# Tuning an antibody against sporulation protein YabP

The starting design is an antibody Fv set against strands and loops of YabP, a sporulation protein from a Syntrophomonadaceae bacterium. All structures and outcomes here are computed, not measured.

Target, possibly a single domain: MQTHNLVLTNREFLEVSGVTYVSSFDDREVVLDTGQGSLHVIGEDLNISQLSLDQGNVVIQGKIMCMEYKATAKSMKGKGKSLVNRILK

Starting design: VH: EVQLVESGGGLVRPGRSLRLSCTVSGFTFSDYEISWVRQAPGKGLEWISFIITKANGGTKEYAASVKGRFTISRDDSKNIAYLQMNSLKTEDTAVYYCTRPGPTKKGSFKLGPMEVWGQGTTVTVSS VL: DIQMTQSPSSLSASVGDRVTITCRTSQDVRDKLAWYQQKPGKAPKLLIFDASKLQTGVPSRFSGSGSGTVFTLTISSLQPEDFAAYYCQQYRSMLPTFGQGTRLEIK

In silico complex, binder last:
Amino acid sequence: MQTHNLVLTNREFLEVSGVTYVSSFDDREVVLDTGQGSLHVIGEDLNISQLSLDQGNVVIQGKIMCMEYKATAKSMKGKGKSLVNRILK
Amino acid sequence: EVQLVESGGGLVRPGRSLRLSCTVSGFTFSDYEISWVRQAPGKGLEWISFIITKANGGTKEYAASVKGRFTISRDDSKNIAYLQMNSLKTEDTAVYYCTRPGPTKKGSFKLGPMEVWGQGTTVTVSS
Amino acid sequence: DIQMTQSPSSLSASVGDRVTITCRTSQDVRDKLAWYQQKPGKAPKLLIFDASKLQTGVPSRFSGSGSGTVFTLTISSLQPEDFAAYYCQQYRSMLPTFGQGTRLEIK
Repeated sequence: MQTHNLVLTNREFLEVSGVTYVSSFDDREVVLDTGQGSLHVIGEDLNISQLSLDQGNVVIQGKIMCMEYKATAKSMKGKGKSLVNRILK
Repeated sequence: EVQLVESGGGLVRPGRSLRLSCTVSGFTFSDYEISWVRQAPGKGLEWISFIITKANGGTKEYAASVKGRFTISRDDSKNIAYLQMNSLKTEDTAVYYCTRPGPTKKGSFKLGPMEVWGQGTTVTVSS
Repeated sequence: DIQMTQSPSSLSASVGDRVTITCRTSQDVRDKLAWYQQKPGKAPKLLIFDASKLQTGVPSRFSGSGSGTVFTLTISSLQPEDFAAYYCQQYRSMLPTFGQGTRLEIK
């Protein structure tokens, strides 16, 4: 339903939409579940200043150094099971 | 001094509702997250819900055991947090604590550790 | 959800003993782990936070160590007031779960 966007300002404010869950966070890493995969935000002095999961919005502050998408366990389960069901039918 | 005082516990039959209150004093309530933690008789601690500050987006979360039945809320102007408990089950029998984390850097939120605890209020769900 | 497993579940010890309680987590929680003490009929009390930091007002005989998935709480010389239940809790995730508890009894 919700579009996933990233807006990075000065490498110190990262606005993220289309977030379904925050799976972990600390001052060096924030992990967000999105419809496009698990987004790993790596940096220094990271904190979450806005967390509105009803609207799917997260704002991360700090020194942003890396953003990486990884497949989620939930996504991999669904894709694998769906493919197996189609083959067996 | 920093205090959390729970109230609203009691004896209720299964399927009924109760609303717990957590009245806070001695700190600026609007700056802090609030959690509810419960403890069934003879059992361990179970975290059940939190609500973050309005400034940080007001997000609420729930343990799977209560999701869909319990609703956490806060009224910053009254210094009260609430736990609305609907469709109560015997498994919900417990002492309910409200808790607050330690101070955090302005503009961020914190889910633990739980530095301040109330005395608890007892909810008994029995036929 | 991050599963938290404490060992042992219960322990008998004498005043003056050194006691160690272990908490294992199913996922890496870095140093975001706390230890609580609970005496019968009382609310829990924070002892240790961020794995190893002593909360204000807690006696120095309490210490914490560990990182990642294995953590320990140590009481270096057990006192009569230390007989209680002890719980670990992680707060690296949005579901800040507790361990099942360890009951420390006088021998």

Numbering is sequential along each chain. Binder residues carry HC (heavy chain) or LC (light chain); unprefixed residues are the target's.

CDR-H2 lies along S49, L51 and L53, while HC F109 in CDR-H3 rests on hydrophobic F25, I48 and L51. LC R30 and LC R92 form salt bridges with D26 and E29. Each trial is compared with the baseline, the best design so far.

## 1. HC G107R/LC L95D

Does HC G107R/LC L95D enhance predicted binding? No, it is about unaltered, and the baseline stays. In CDR-H3, arginine brushes N47 and Q61 as well as glycine's neighbours I48 and S49. In CDR-L3, aspartate grazes Y21 as leucine did. Neither charge finds a firm partner.

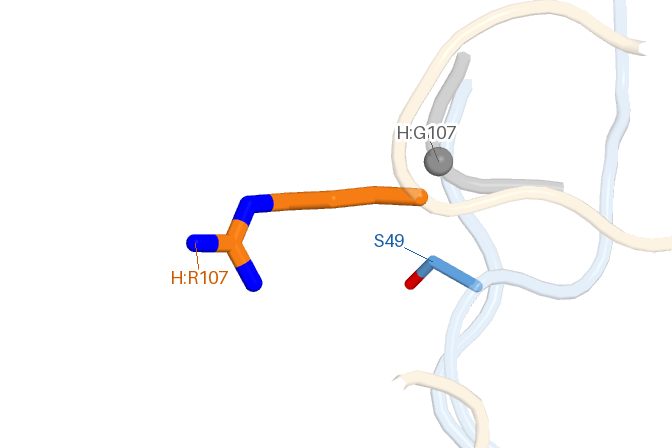
HC G107R near S49, with the old side chain gray, the new one orange and target residues blue. Each close-up shows one of several predicted models, with close polar atoms joined by dashes; the text counts only contacts that most of the models share.

## 2. HC T59V/LC R30Q

If only predicted improvements are kept, does HC T59V/LC R30Q qualify? No, expected binding falls sharply, with no reliable pose. Valine lacks the hydroxyl with which HC T59 can hydrogen-bond to the L51 and L53 backbone. Glutamine lacks the charge that pairs LC R30 with D26 and E29. Either loss could be responsible.

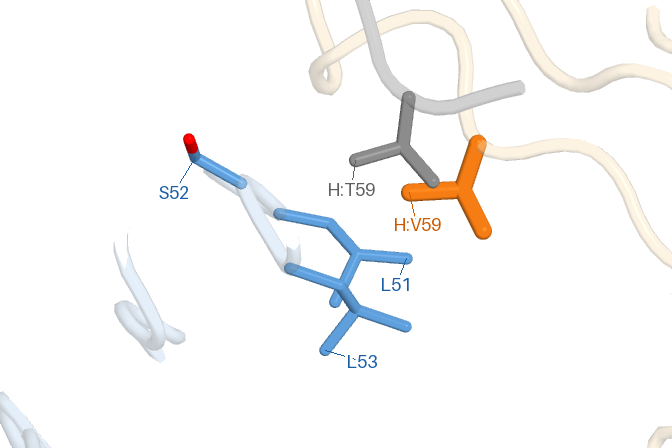
HC T59V beside L51, S52 and L53.

## 3. HC G58N/LC R92D

How does HC G58N/LC R92D rate in the model? It hurts badly, leaves the docking uncertain and is dropped. LC R92 packs on S24, shares a backbone hydrogen bond with F25 and pairs with D26 and E29, which would probably repel aspartate. HC G58 only skims L51, but its replacement may also contribute.

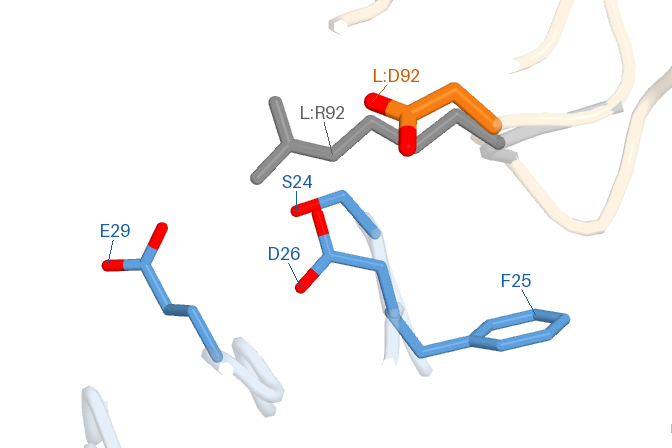
LC R92D, overlaid on the earlier pose, with S24, F25, D26 and E29.

## 4. HC G58N/T59I

Is HC G58N/T59I predicted to help or hurt? It hurts greatly and is discarded, having no trustworthy pose. Isoleucine cannot supply threonine's side-chain hydrogen bonding beside L51 and L53, and asparagine may strain CDR-H2 where glycine fits. The two effects cannot be separated.

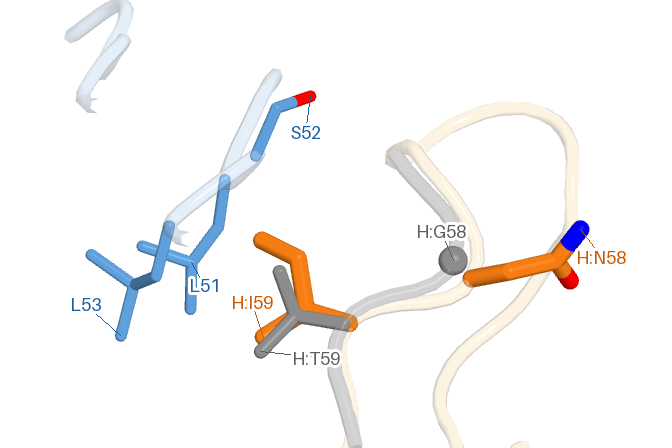
HC G58N/T59I, overlaid on the earlier pose, near L51, S52 and L53.

## 5. HC K110R/LC S93T

Is HC K110R/LC S93T a poorer predicted binder than the baseline? No, a better one, and both substitutions carry forward. Threonine in CDR-L3 extends serine's light touch on S23 to S24 and F25. Neither lysine nor arginine at HC 110 holds a steady contact, and LC D31 moves near the like-charged D27. These contacts do not explain the gain.

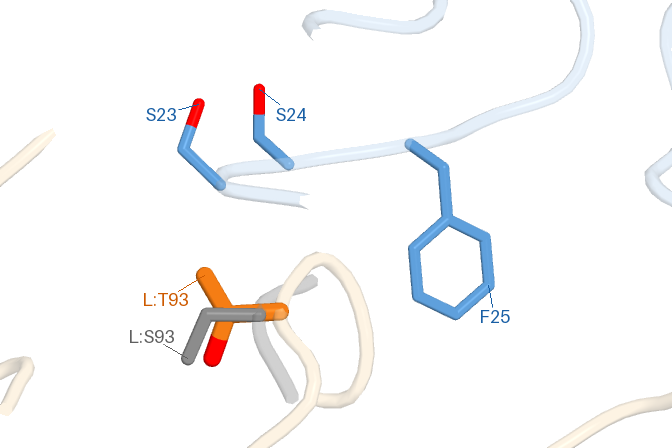
LC S93T beside S23, S24 and F25.

## 6. LC M94L

Does LC M94L enhance modelled binding? Yes, and it joins the baseline. Methionine in CDR-L3 packs against Y21, V22, L51 and L53; leucine keeps the first three and trades L53 for F25. A branched, less flexible side chain may fit this hydrophobic patch more snugly.

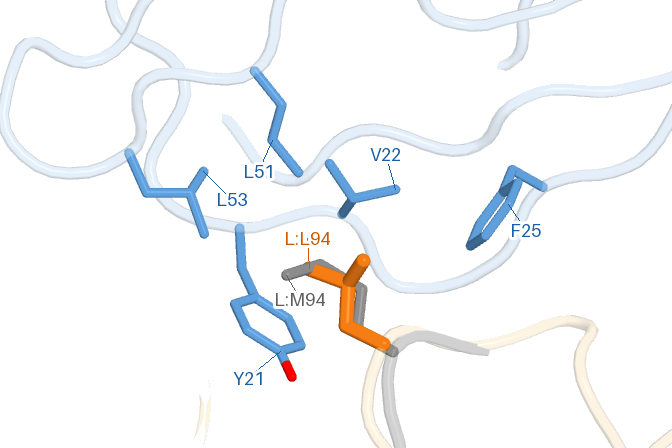
LC M94L among Y21, V22, F25, L51 and L53.

## 7. HC T59V/LC R30Y

Does HC T59V/LC R30Y earn a place on predicted binding? It does not; the drop is large and no dependable pose emerges. Valine again removes the hydroxyl beside the L51 backbone, and uncharged tyrosine cannot replace arginine's salt bridges to D26 and E29. This pair cannot show which matters more.

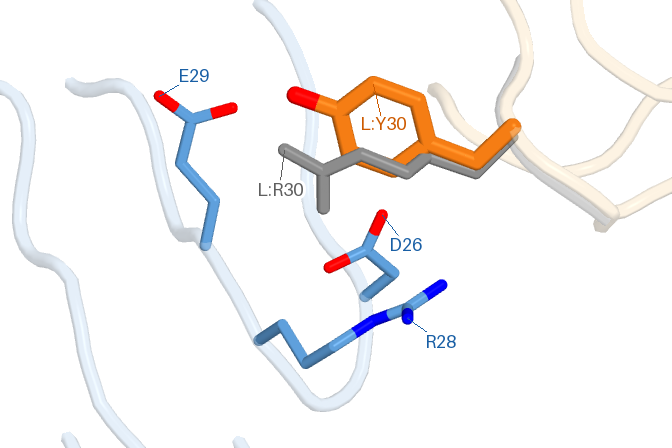
LC R30Y, overlaid on the earlier pose, with D26, R28 and E29.

## 8. HC S108L

What is the computed verdict on HC S108L? It helps and is kept. Serine in CDR-H3 packs only on N47, whereas leucine also covers S49 and Q61. HC R110 now packs on F25, pairs with D45 and hydrogen-bonds to the L46 backbone. The larger side chain may settle the whole loop, outweighing lost CDR-L3 packing on S24 and F25.

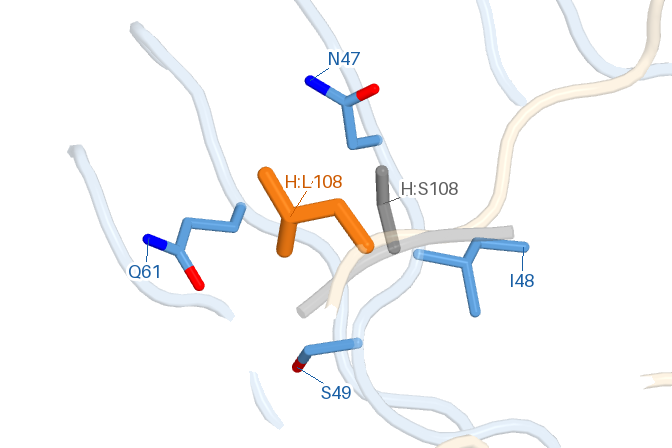
HC S108L against N47, I48, S49 and Q61.

## 9. HC I52R

Does HC I52R help or hurt in the prediction? It hurts severely, yields no convincing pose and is rejected. Isoleucine in CDR-H2 rests on L51, a hydrophobic contact probably ill suited to a long, charged side chain.

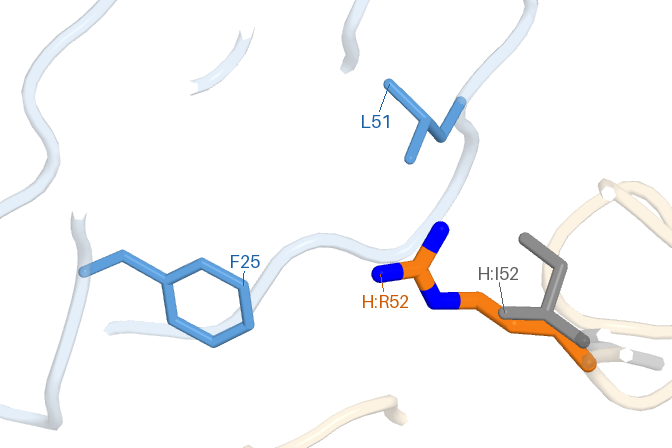
HC I52R near F25 and L51.

## 10. LC R30Y

Is LC R30Y expected to bind more poorly than the baseline? Yes, much more poorly, so arginine stays. Tyrosine merely brushes D26 and R28, and the salt bridges from this CDR-L1 position to D26 and E29 vanish. This isolated change suggests that the positive charge matters, and its loss could account for much of the drop in trials 2 and 7.

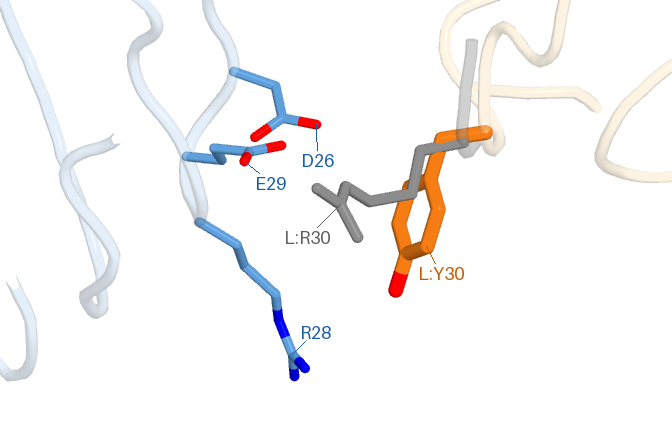
LC R30Y beside D26, R28 and E29.

## 11. HC T104D/F109W

Does HC T104D/F109W strengthen predicted binding? No, it weakens it greatly and is set aside. Tryptophan keeps phenylalanine's packing on F25 and I48 and adds L51, but the backbone hydrogen bond with I48 goes. HC 104 has no steady contact before or after. LC T93 gains packing on S24, yet HC K105 loses D45, HC L108 loses Q61 and HC R110 loses F25. Either substitution could be unsettling CDR-H3.

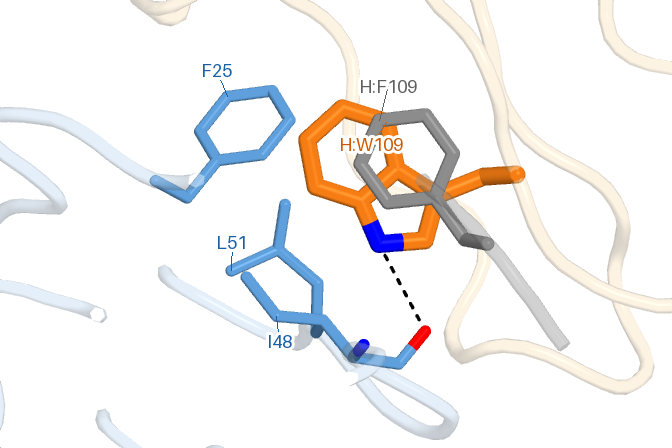
HC F109W against F25, I48 and L51.

## 12. HC L108Q/LC L94R

Does HC L108Q/LC L94R make the cut as a predicted improvement? No, it fares far worse, without a credible pose. One leucine covers N47, S49 and Q61, the other Y21 and V22. Polar and charged replacements plausibly spoil that packing, though neither is tested alone.

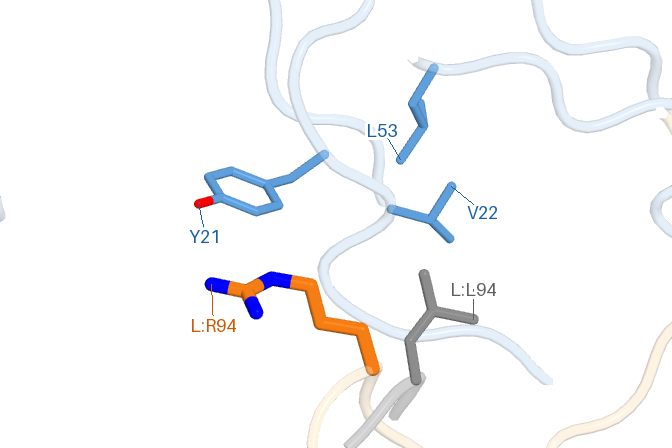
LC L94R near Y21, V22 and L53.

## 13. HC F109G/R110K

How does the model rate HC F109G/R110K? It hurts heavily and is not kept. Glycine gives up the ring's packing on F25 and I48 and the backbone bond with I48. Lysine holds none of arginine's contacts with F25, D45, L46 and N47. HC K105 also loses D45, and HC L108 slips from N47 and S49 to I48. Together the substitutions seem to loosen the loop's grip.

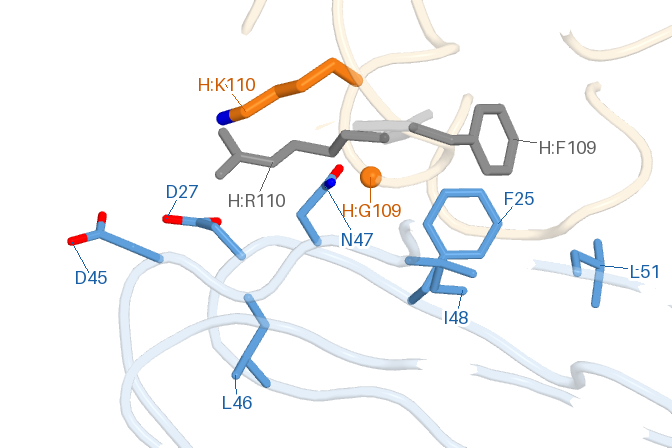
HC F109G/R110K with F25, D27, D45, L46, N47, I48 and L51.

## 14. HC I52L

Should HC I52L help or hurt predicted binding? It hurts, so isoleucine remains. Both isomers pack on L51, but HC N56 trades its hydrogen bond to the S49 backbone for packing, HC F109 loses its bond with I48, and HC L108 leaves Q61. LC L94 regains F25. The different branching probably nudges neighbouring residues out of alignment.

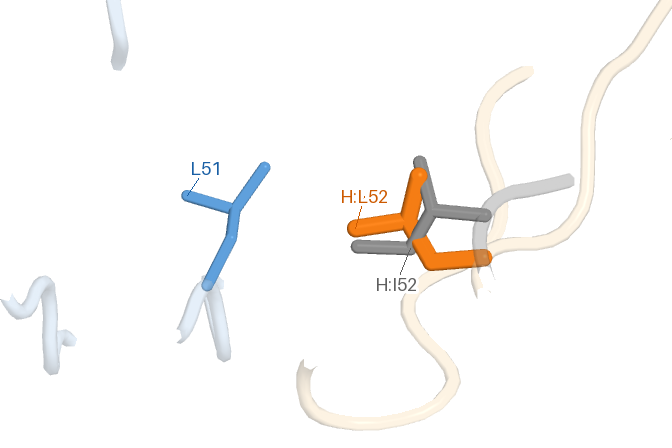
HC I52L against L51.

## 15. HC G57V

Is HC G57V a poorer binder in the model? Yes, and the baseline stands. Glycine in CDR-H2 skims Q50 and L51, while valine packs on Q50 and S52. However, HC N56 loses its backbone hydrogen bond with L51, HC T59 loses L53 and LC L94 loses V22. The added bulk appears to displace more useful contacts than it makes.

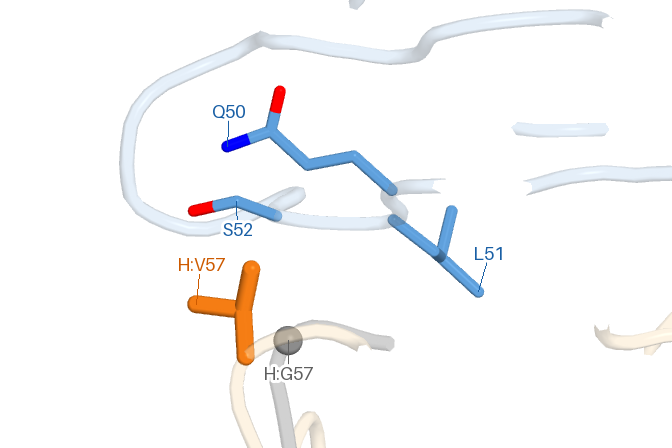
HC G57V beside Q50, L51 and S52.

## 16. HC F109W/LC L95Q

Does HC F109W/LC L95Q enhance computed binding? Yes, and both substitutions are adopted. Tryptophan again adds L51 to F25 and I48, this time preserving the backbone bond with I48. Glutamine grazes Y21 as leucine did. Framework residue HC E61 gains packing and a hydrogen bond with Y21, and LC R92 regains S24, while HC T59 loses L53. Neither substitution earns sole credit, but the contrast casts suspicion on HC T104D in trial 11.

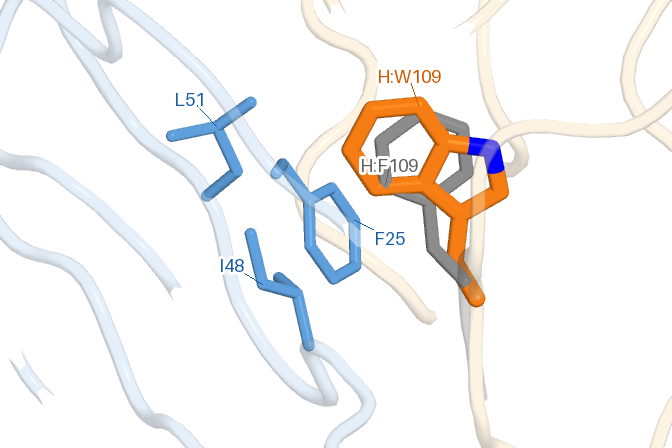
HC F109W among F25, I48 and L51.

## The best design

The best design carries HC S108L/F109W/K110R and LC S93T/M94L/L95Q. Its modelled interface is confident, and its predicted binding is far better than the starting design's.

Final design: VH: EVQLVESGGGLVRPGRSLRLSCTVSGFTFSDYEISWVRQAPGKGLEWISFIITKANGGTKEYAASVKGRFTISRDDSKNIAYLQMNSLKTEDTAVYYCTRPGPTKKGLWRLGPMEVWGQGTTVTVSS VL: DIQMTQSPSSLSASVGDRVTITCRTSQDVRDKLAWYQQKPGKAPKLLIFDASKLQTGVPSRFSGSGSGTVFTLTISSLQPEDFAAYYCQQYRTLQPTFGQGTRLEIK

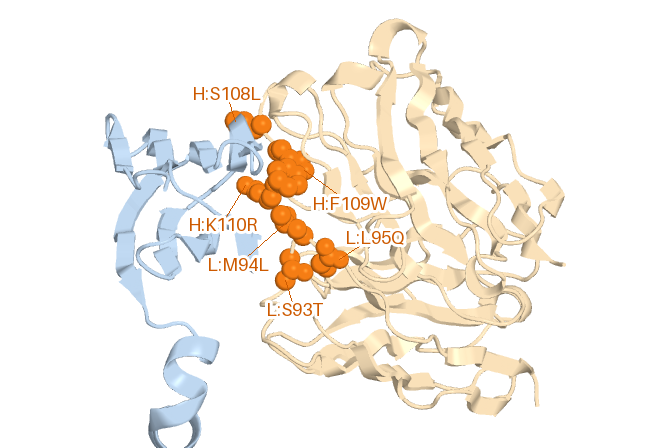
The final complex, with the target pale blue, the binder pale orange and side chains that differ from the start as orange spheres.

## What this target wants

The predictions favor hydrophobic cover for F25, I48 and L51, supplied by an aromatic ring at HC 109, isoleucine at HC 52 and leucine at HC 111. They also favor leucine at LC 94 against Y21 and V22, and at HC 108 across N47, S49 and Q61.

The target's acidic residues are best met with positive charge: arginines at LC 30 and LC 92 for D26 and E29, and HC K105 and HC R110 for D45. The evidence is clearest for LC R30, the only one of these replaced alone.

The favored designs also keep backbone hydrogen bonds with F25, I48 and L51. That argues for retaining HC N56, HC G57 and, less certainly, HC G58 and HC T59. The models discourage removing the arginines, putting charge on the hydrophobic patch, and reshaping CDR-H2 at the expense of those bonds.